# A nanobody against a Clp ATPase C-terminal domain

A phenylalanine on a β-strand marks this site, its aromatic ring part of a surface made of strands, helices and short loops. The target is a bacterial Clp ATPase C-terminal domain-containing protein, possibly just one domain of it, and the binder is a 124-residue nanobody. Every structure and outcome here is computed, and none is measured.

Target: MLKEQLREIGKIQVSMLAKRLEDKNMDLALSDAALDFLAEVGYDPVYGARPLKRAIQKELETKIAKAILRGEFHNGDTIFVDVELERLSFKKAG

Starting nanobody: QVQLQESGGGLVQAGGSLRLSCATSTHTSEYKYLAWFRQAPGKEREFVAVLFRRADITDYANSVKNRFTISRDNAKNTVYLQMNSLKPEDTAVYYCAAGRRAVFLDDPDDYPNWGQGTQVTVSS

Predicted structure:
């Protein structure tokens, strides 16, 4: 599966999450490296892009939800997602 | 809407440097991200760098990491792209773009506002 096809599938799943966060008055922004990371961990040579939705839920959605519950992000915040030390990082950006 | 105007392009030999400028309007327009993209002949626009307006956060395409630096001078309402160690493959029209809700910072479709572009040509 081509890198562009994986990125396109990933964009759909991330956009659904971004829409839910927008309803809570929070913005989501992904770096170039973050989308690549999700595509890599979500690709399987046997199952193709099928694990990508699960990887986005585990690596992105669940971790953001926990960070919000811990009080790291509030209404009006932008959540910047990048890659640090081979894992996703989450920062308040603005 | 933010208005954008690029300048500073030109012809430079490989290994040289250029600094591009993107003048931004001072009025009412709101943006969170200002990015540089480039487009070589016959190719699609390619992400170069992005800067967050209200945070000290930047991101770069791998192809320009450690050679290009994006920065801002708030007093002049100008964003800069310092390009060092230029290579012939850096030849392109360079555009600045502004967005407010760019989920994918490297995707030109997430940026509604664009400048007119400035040509950079790097000769061997």

Numbering runs sequentially along each chain, with no antibody scheme. Each step swaps nanobody residues in the template, the best design so far, and is compared with it. The nanobody's three binding loops are CDR1, CDR2 and CDR3.

## CDR3 and its neighbours

Step 1. What does Ala55→Gly/Leu105→Val do?

Prediction: The variant binds more weakly and has no reliable docked position. In the template, CDR2's Ala55 rests on the target's Ala93. CDR3's Leu105 covers the target's Ala29, Leu30 and Phe80, and forms a backbone hydrogen bond with Leu30. Both swaps trim nonpolar surface, but their effects cannot be separated.

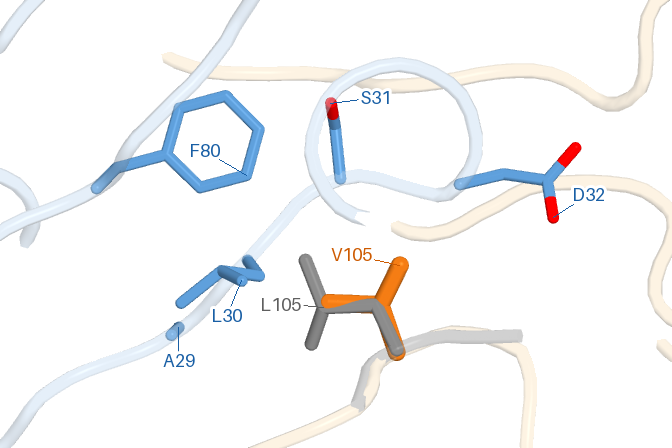
Leu105→Val near the target's Ala29, Leu30 and Phe80, with the old side chain gray, the new one orange and target residues blue. Each close-up shows one of several predicted models, with close polar atoms joined by dashes; some don't hold up in repeat predictions, and the text doesn't count them.

Step 2. How does Lys32→Asn/Phe104→Leu fare?

Prediction: Binding weakens, and the placement becomes uncertain. CDR1's Lys32 normally makes a salt bridge with the target's Asp27 and a hydrogen bond to its Thr78, while CDR3's Phe104 lies against the target's helix at Lys11 and Val14. Asparagine lacks the charge and leucine lacks the ring, so either could be responsible.

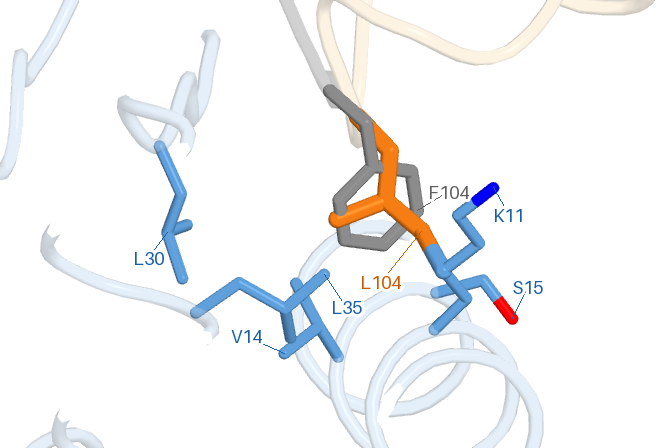
Phe104→Leu beside the target's Lys11, Val14, Leu30 and Leu35.

Step 3. What follows from Asp107→Phe?

Prediction: The nanobody binds more weakly, with no clear way of docking. Asp107, in CDR3, pairs with the target's Lys11. A neutral ring cannot form that salt bridge, which probably explains the loss.

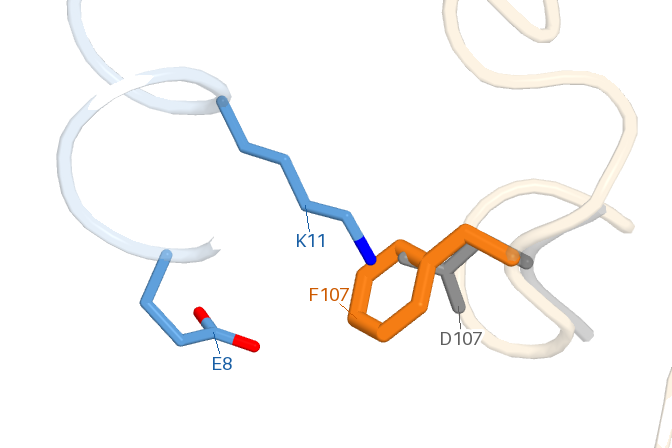
Asp107→Phe with the target's Glu8 and Lys11.

Step 4. What about Phe104→Leu alone?

Prediction: Again binding is weaker and the complex uncertain, so this swap is harmful even without the one at position 32. Leucine is also hydrophobic, which suggests that the target's Lys11 and Val14 suit the particular breadth and shape of phenylalanine.

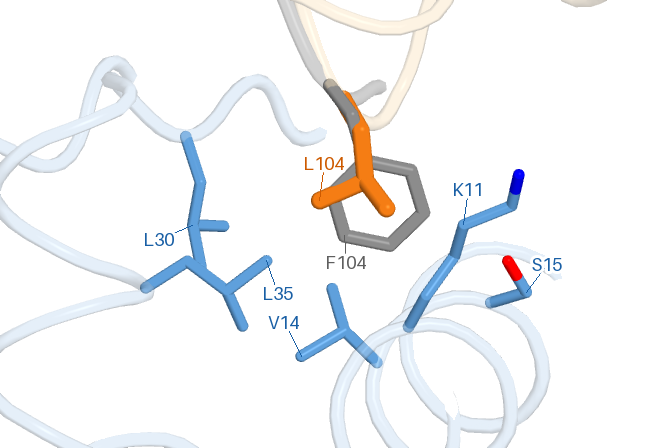
Phe104→Leu among the target's Lys11, Val14, Ser15, Leu30 and Leu35.

## The strands around Phe80

Step 5. How does Arg54→Tyr/Ile57→Thr, in CDR2, compare?

Prediction: Binding is about the same, and the template stays. Tyrosine only grazes the target's Gly94, as arginine does. Threonine keeps Ile57's contact with the target's Phe80 but gives up the one with Ala93. A smaller, uncharged side chain seems tolerable at 57, at least in this pairing.

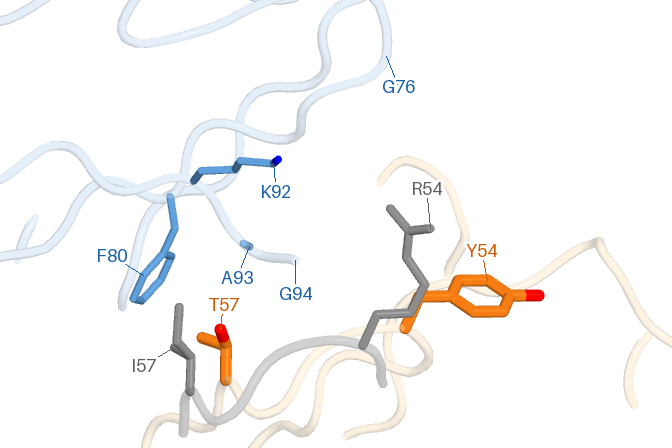
Arg54→Tyr/Ile57→Thr near the target's Phe80, Ala93 and Gly94.

Step 6. What comes of Phe52→Ile/Arg54→Pro?

Prediction: This pair binds more tightly and becomes the template. Ile52 meets the target's Phe80 and Ala93, just as phenylalanine does, while Pro54 settles against Gly94. The nanobody's Ala55 gains a backbone hydrogen bond with the target's Ala93, and its Lys32 now also leans on Thr78. Proline may stiffen CDR2 in a useful shape, or isoleucine may let it sit closer; neither is tested alone.

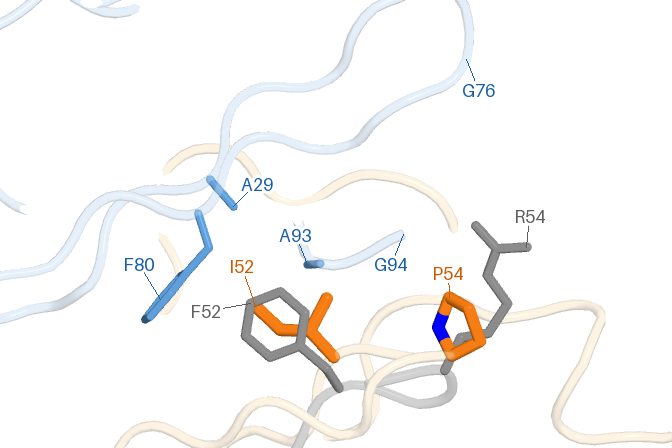
Phe52→Ile/Arg54→Pro beside the target's Phe80, Ala93 and Gly94.

Step 7. What does Leu105→Val do in this template?

Prediction: Binding tightens, and the swap is carried forward. Valine keeps the backbone bond and packing with the target's Leu30, trading Ala29 and Phe80 for Ser31. The nanobody's Phe104 now reaches the target's Leu30 and Leu35, and its Asp59 touches Phe80. A shorter side chain that favors extended backbone may seat CDR3 better. The loss in step 1 could therefore reflect Gly55 or the earlier CDR2.

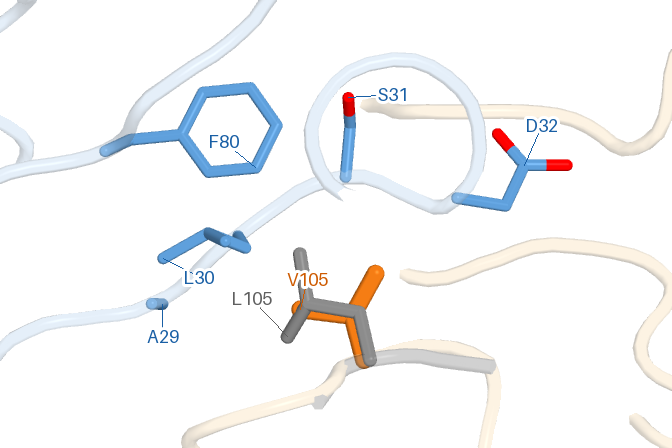
Leu105→Val with the target's Ala29, Leu30, Ser31 and Phe80.

## The helices and the Asp27 patch

Step 8. Where does Ile52→Tyr/Arg101→His lead?

Prediction: The variant binds far more weakly and finds no convincing position. CDR3's Arg101 bridges the target's Glu22 and Asp27, a role that the shorter, mostly neutral histidine is unlikely to fill. Tyrosine also brings bulk and a hydroxyl to where Ile52 meets the target's Phe80 and Ala93. The blame could lie with either.

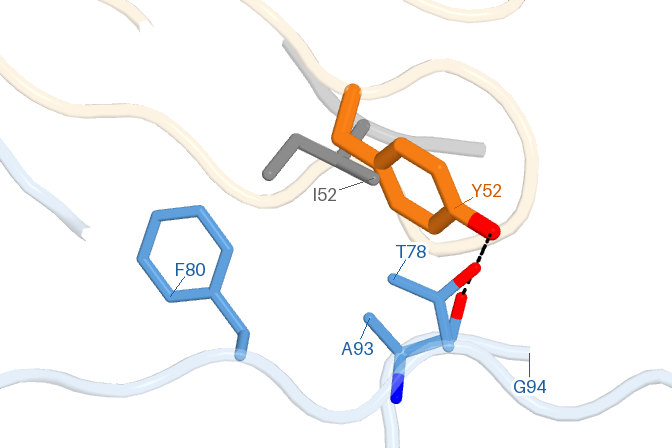
Ile52→Tyr near the target's Thr78, Phe80 and Ala93.

Step 9. What is the effect of Phe104→Glu?

Prediction: Binding falls sharply, leaving no dependable model of the complex. In the template, the ring sits among the target's Lys11, Val14, Leu30 and Leu35. Despite the lysine, this patch is largely nonpolar, and glutamate would probably lose packing while burying a charge.

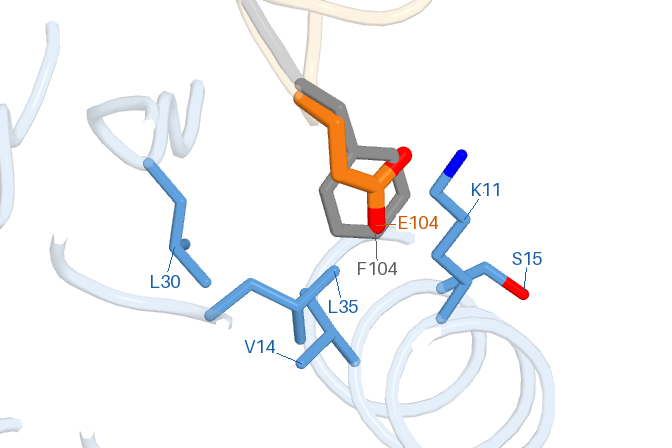
Phe104→Glu among the target's Lys11, Val14, Leu30 and Leu35.

Step 10. How does Lys32→Gly turn out?

Prediction: The nanobody binds more weakly. Lysine's salt bridge to the target's Asp27 disappears, along with its hydrogen bond and packing at Thr78, and glycine makes no lasting contact. A new hydrogen bond from the nanobody's Asp59 to the backbone of the target's Asp32 apparently cannot compensate.

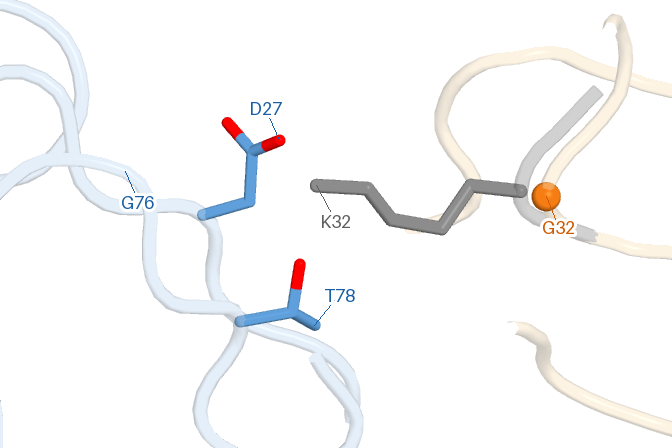
Lys32→Gly beside the target's Asp27, Gly76 and Thr78.

Step 11. What happens with Arg101→Glu/Phe104→Tyr?

Prediction: Much weaker binding results, with the docking unresolved. Glutamate puts a negative charge where arginine pairs with the target's Glu22 and Asp27, so repulsion is plausible. Tyrosine adds a hydroxyl to a ring in mostly nonpolar surroundings, though its own cost is unknown.

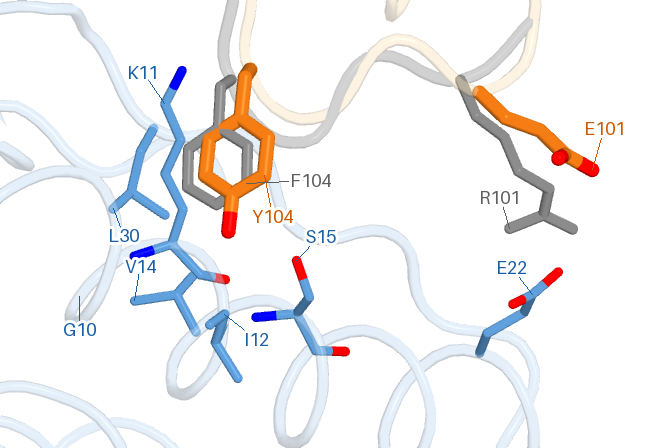
Arg101→Glu/Phe104→Tyr, laid onto the template's pose, near the target's Lys11, Val14, Glu22 and Leu30.

Step 12. What does Tyr33→Asn/Arg101→Tyr bring?

Prediction: This design binds far more weakly and cannot be placed with confidence. CDR1 loses the ring that covers the target's Ala29, and CDR3 loses the charge facing its Glu22 and Asp27. Each replacement of Arg101 comes with a second swap, so the case for arginine is consistent but indirect.

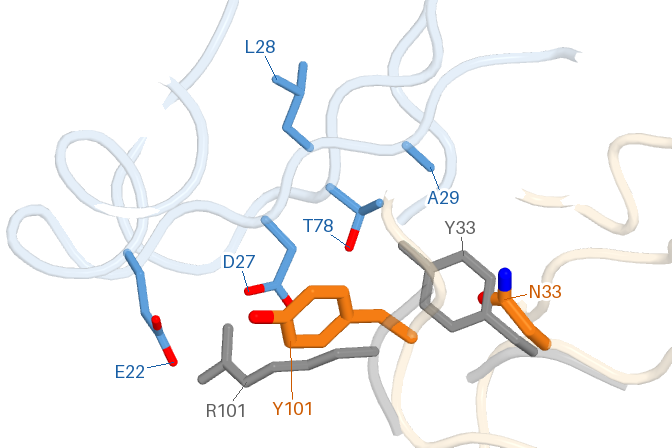
Tyr33→Asn/Arg101→Tyr with the target's Glu22, Asp27 and Ala29.

Step 13. How does the nanobody respond to Val103→Phe?

Prediction: Its binding is much weaker, and no trustworthy arrangement emerges. CDR3's Val103 touches the target's helix at Ala18 while its backbone bonds to Leu30. A rigid ring may fit awkwardly between helix and strand and disturb that pairing.

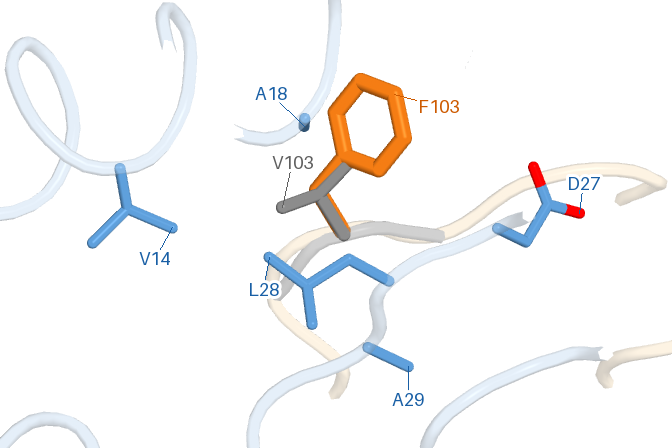
Val103→Phe near the target's Val14, Ala18 and Leu28.

## CDR2 and CDR3 across the site

Step 14. What does Arg53→Phe do?

Prediction: Binding hardly changes, and the swap is not kept. Both side chains merely brush the target's Ala93, so this CDR2 position seems peripheral. The nanobody's Phe47 and Asp59 pick up contacts with the target's Asp32, to no evident benefit.

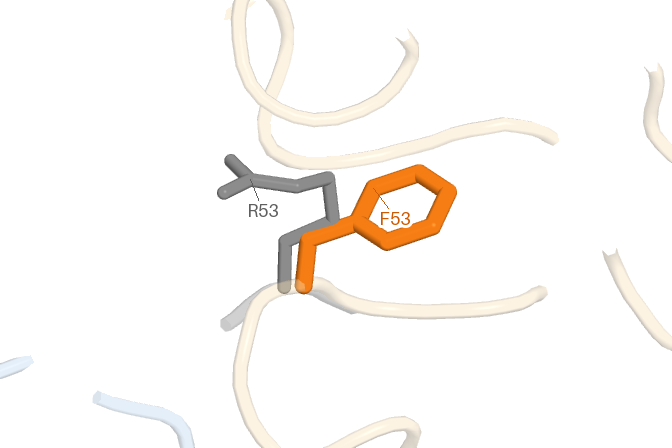
Arg53→Phe, with no target residue close enough to be drawn.

Step 15. How does Pro54→His/Asp107→Glu fare?

Prediction: The pair binds more weakly. Glu107 preserves the salt bridge to the target's Lys11, but His54 only skims Ala93 and Gly94, where proline lies firmly on Gly94. The nanobody's Ala55 also loses its backbone bond to Ala93. The same contacts with the target's Asp32 appear as in step 14. The losses point toward CDR2, without clearing the longer acid.

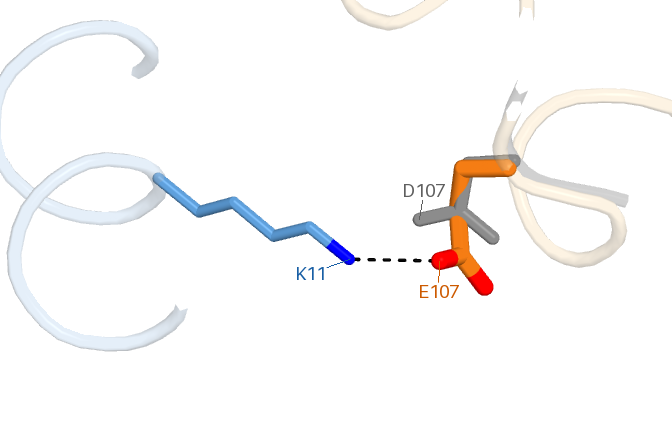
Asp107→Glu with the target's Lys11.

Step 16. What follows from Ile57→Phe/Val103→Trp?

Prediction: Binding is weaker. Phe57 keeps isoleucine's contacts with the target's Phe80, Lys91 and Ala93. Trp103 holds the backbone bond to Leu30 and spreads from Ala18 to Ser15 and Lys19, and the nanobody's Tyr33 gains a hydrogen bond to Asp27. However, its Ala55 loses both packing and hydrogen bonding with the target's Ala93, and its Arg101 lets go of Asp27. The added bulk may displace neighbours. The contacts do not explain why this design fares better than the one with the smaller Phe103.

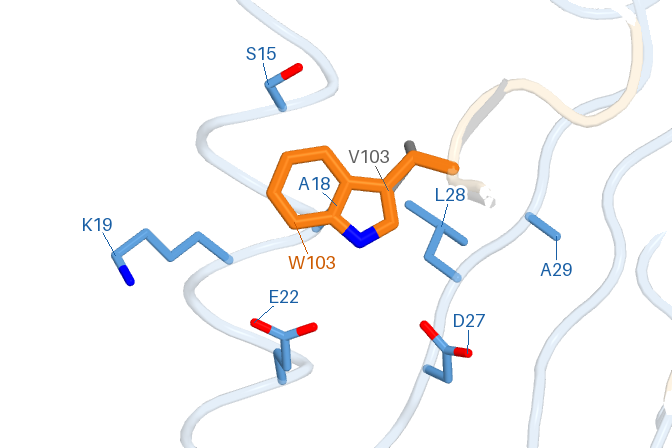
Val103→Trp beside the target's Ser15, Ala18, Lys19 and Asp27.

Step 17. What about Ile57→Glu?

Prediction: The nanobody binds far more weakly. Glutamate still touches the target's Phe80 and Ala93 but no longer Lys91. The nanobody's Asp59 leaves Phe80 and, with Phe47, contacts the target's Asp32. Since threonine is tolerated in step 5, the likely problem is a charge against a nonpolar surface.

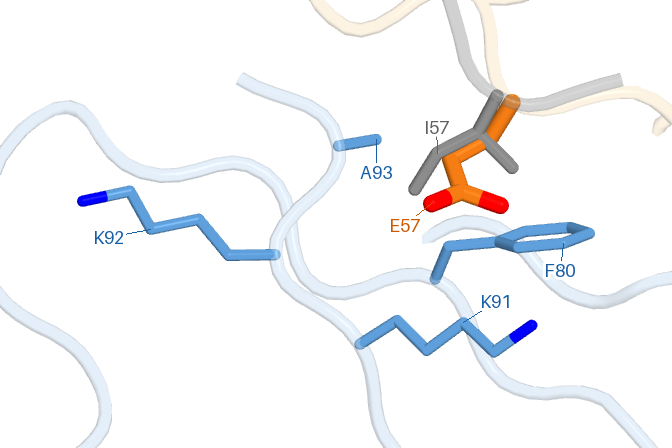
Ile57→Glu near the target's Phe80, Lys91 and Ala93.

Step 18. What comes of Val103→Leu/Asp106→Ala?

Prediction: This variant binds far more tightly and becomes the template. Leu103 keeps the backbone bond to the target's Leu30 and extends its packing from Ala18 to Val14, Ser15 and Leu28. Ala106 gives up a salt bridge with the target's Arg7 but stays against Asp32, now without a like charge. Better filling and less repulsion may both help, in unknown shares. The nanobody's Val105 trades Ser31 for Phe80, and its Tyr33 bonds to Asp27 as Lys32 loses its salt bridge there.

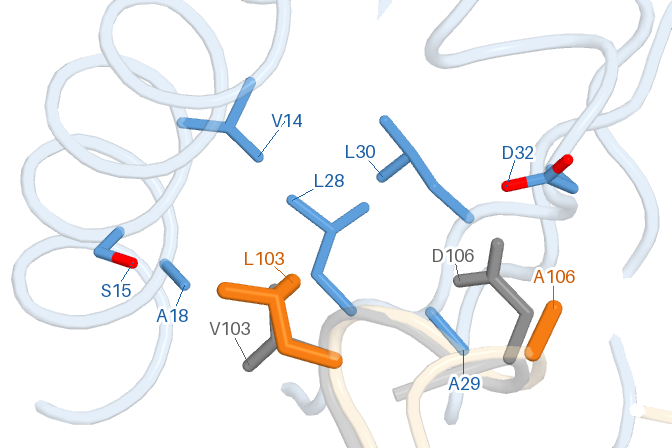
Val103→Leu/Asp106→Ala with the target's Val14, Ala18, Leu28 and Asp32.

## The whole interface

The best design carries Phe52→Ile/Arg54→Pro/Val103→Leu/Leu105→Val/Asp106→Ala. It is predicted to bind far more tightly than the starting nanobody, with a confidently modelled interface.

Final nanobody: QVQLQESGGGLVQAGGSLRLSCATSTHTSEYKYLAWFRQAPGKEREFVAVLIRPADITDYANSVKNRFTISRDNAKNTVYLQMNSLKPEDTAVYYCAAGRRALFVADPDDYPNWGQGTQVTVSS

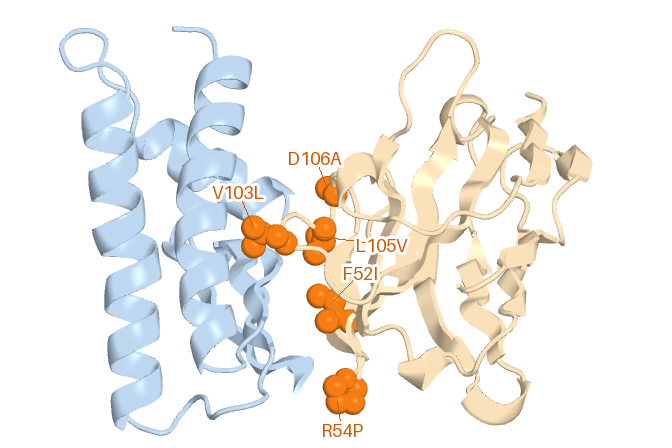
The final complex, with the target pale blue, the nanobody pale orange and the side chains that differ from the start as orange spheres.

The predictions favor a CDR3 whose backbone pairs with the target's Leu30 through positions 103 and 105. The preferred side chains are leucine at 103, phenylalanine at 104 and valine at 105, covering the nonpolar surface from the target's Val14 and Ala18 to Leu35 and Phe80. Around them, the models favor Arg101 facing the target's Glu22 and Asp27, an acid at 107 facing Lys11, and a small neutral residue at 106 beside Asp32.

In CDR2, the favored arrangement sets Ile52 and Ile57 on the target's Phe80 and Ala93, with Pro54 and Ala55 against the end of the strand; position 53 seems to matter little. CDR1 contributes Lys32 at the target's Thr78 and Tyr33 at Asp27 and Ala29.

The predictions argue against glutamate at 57 or 104, leucine at 104, aromatic rings at 103 or 107, and glycine at 32. Less directly, they also argue against giving up the positive charge at 101.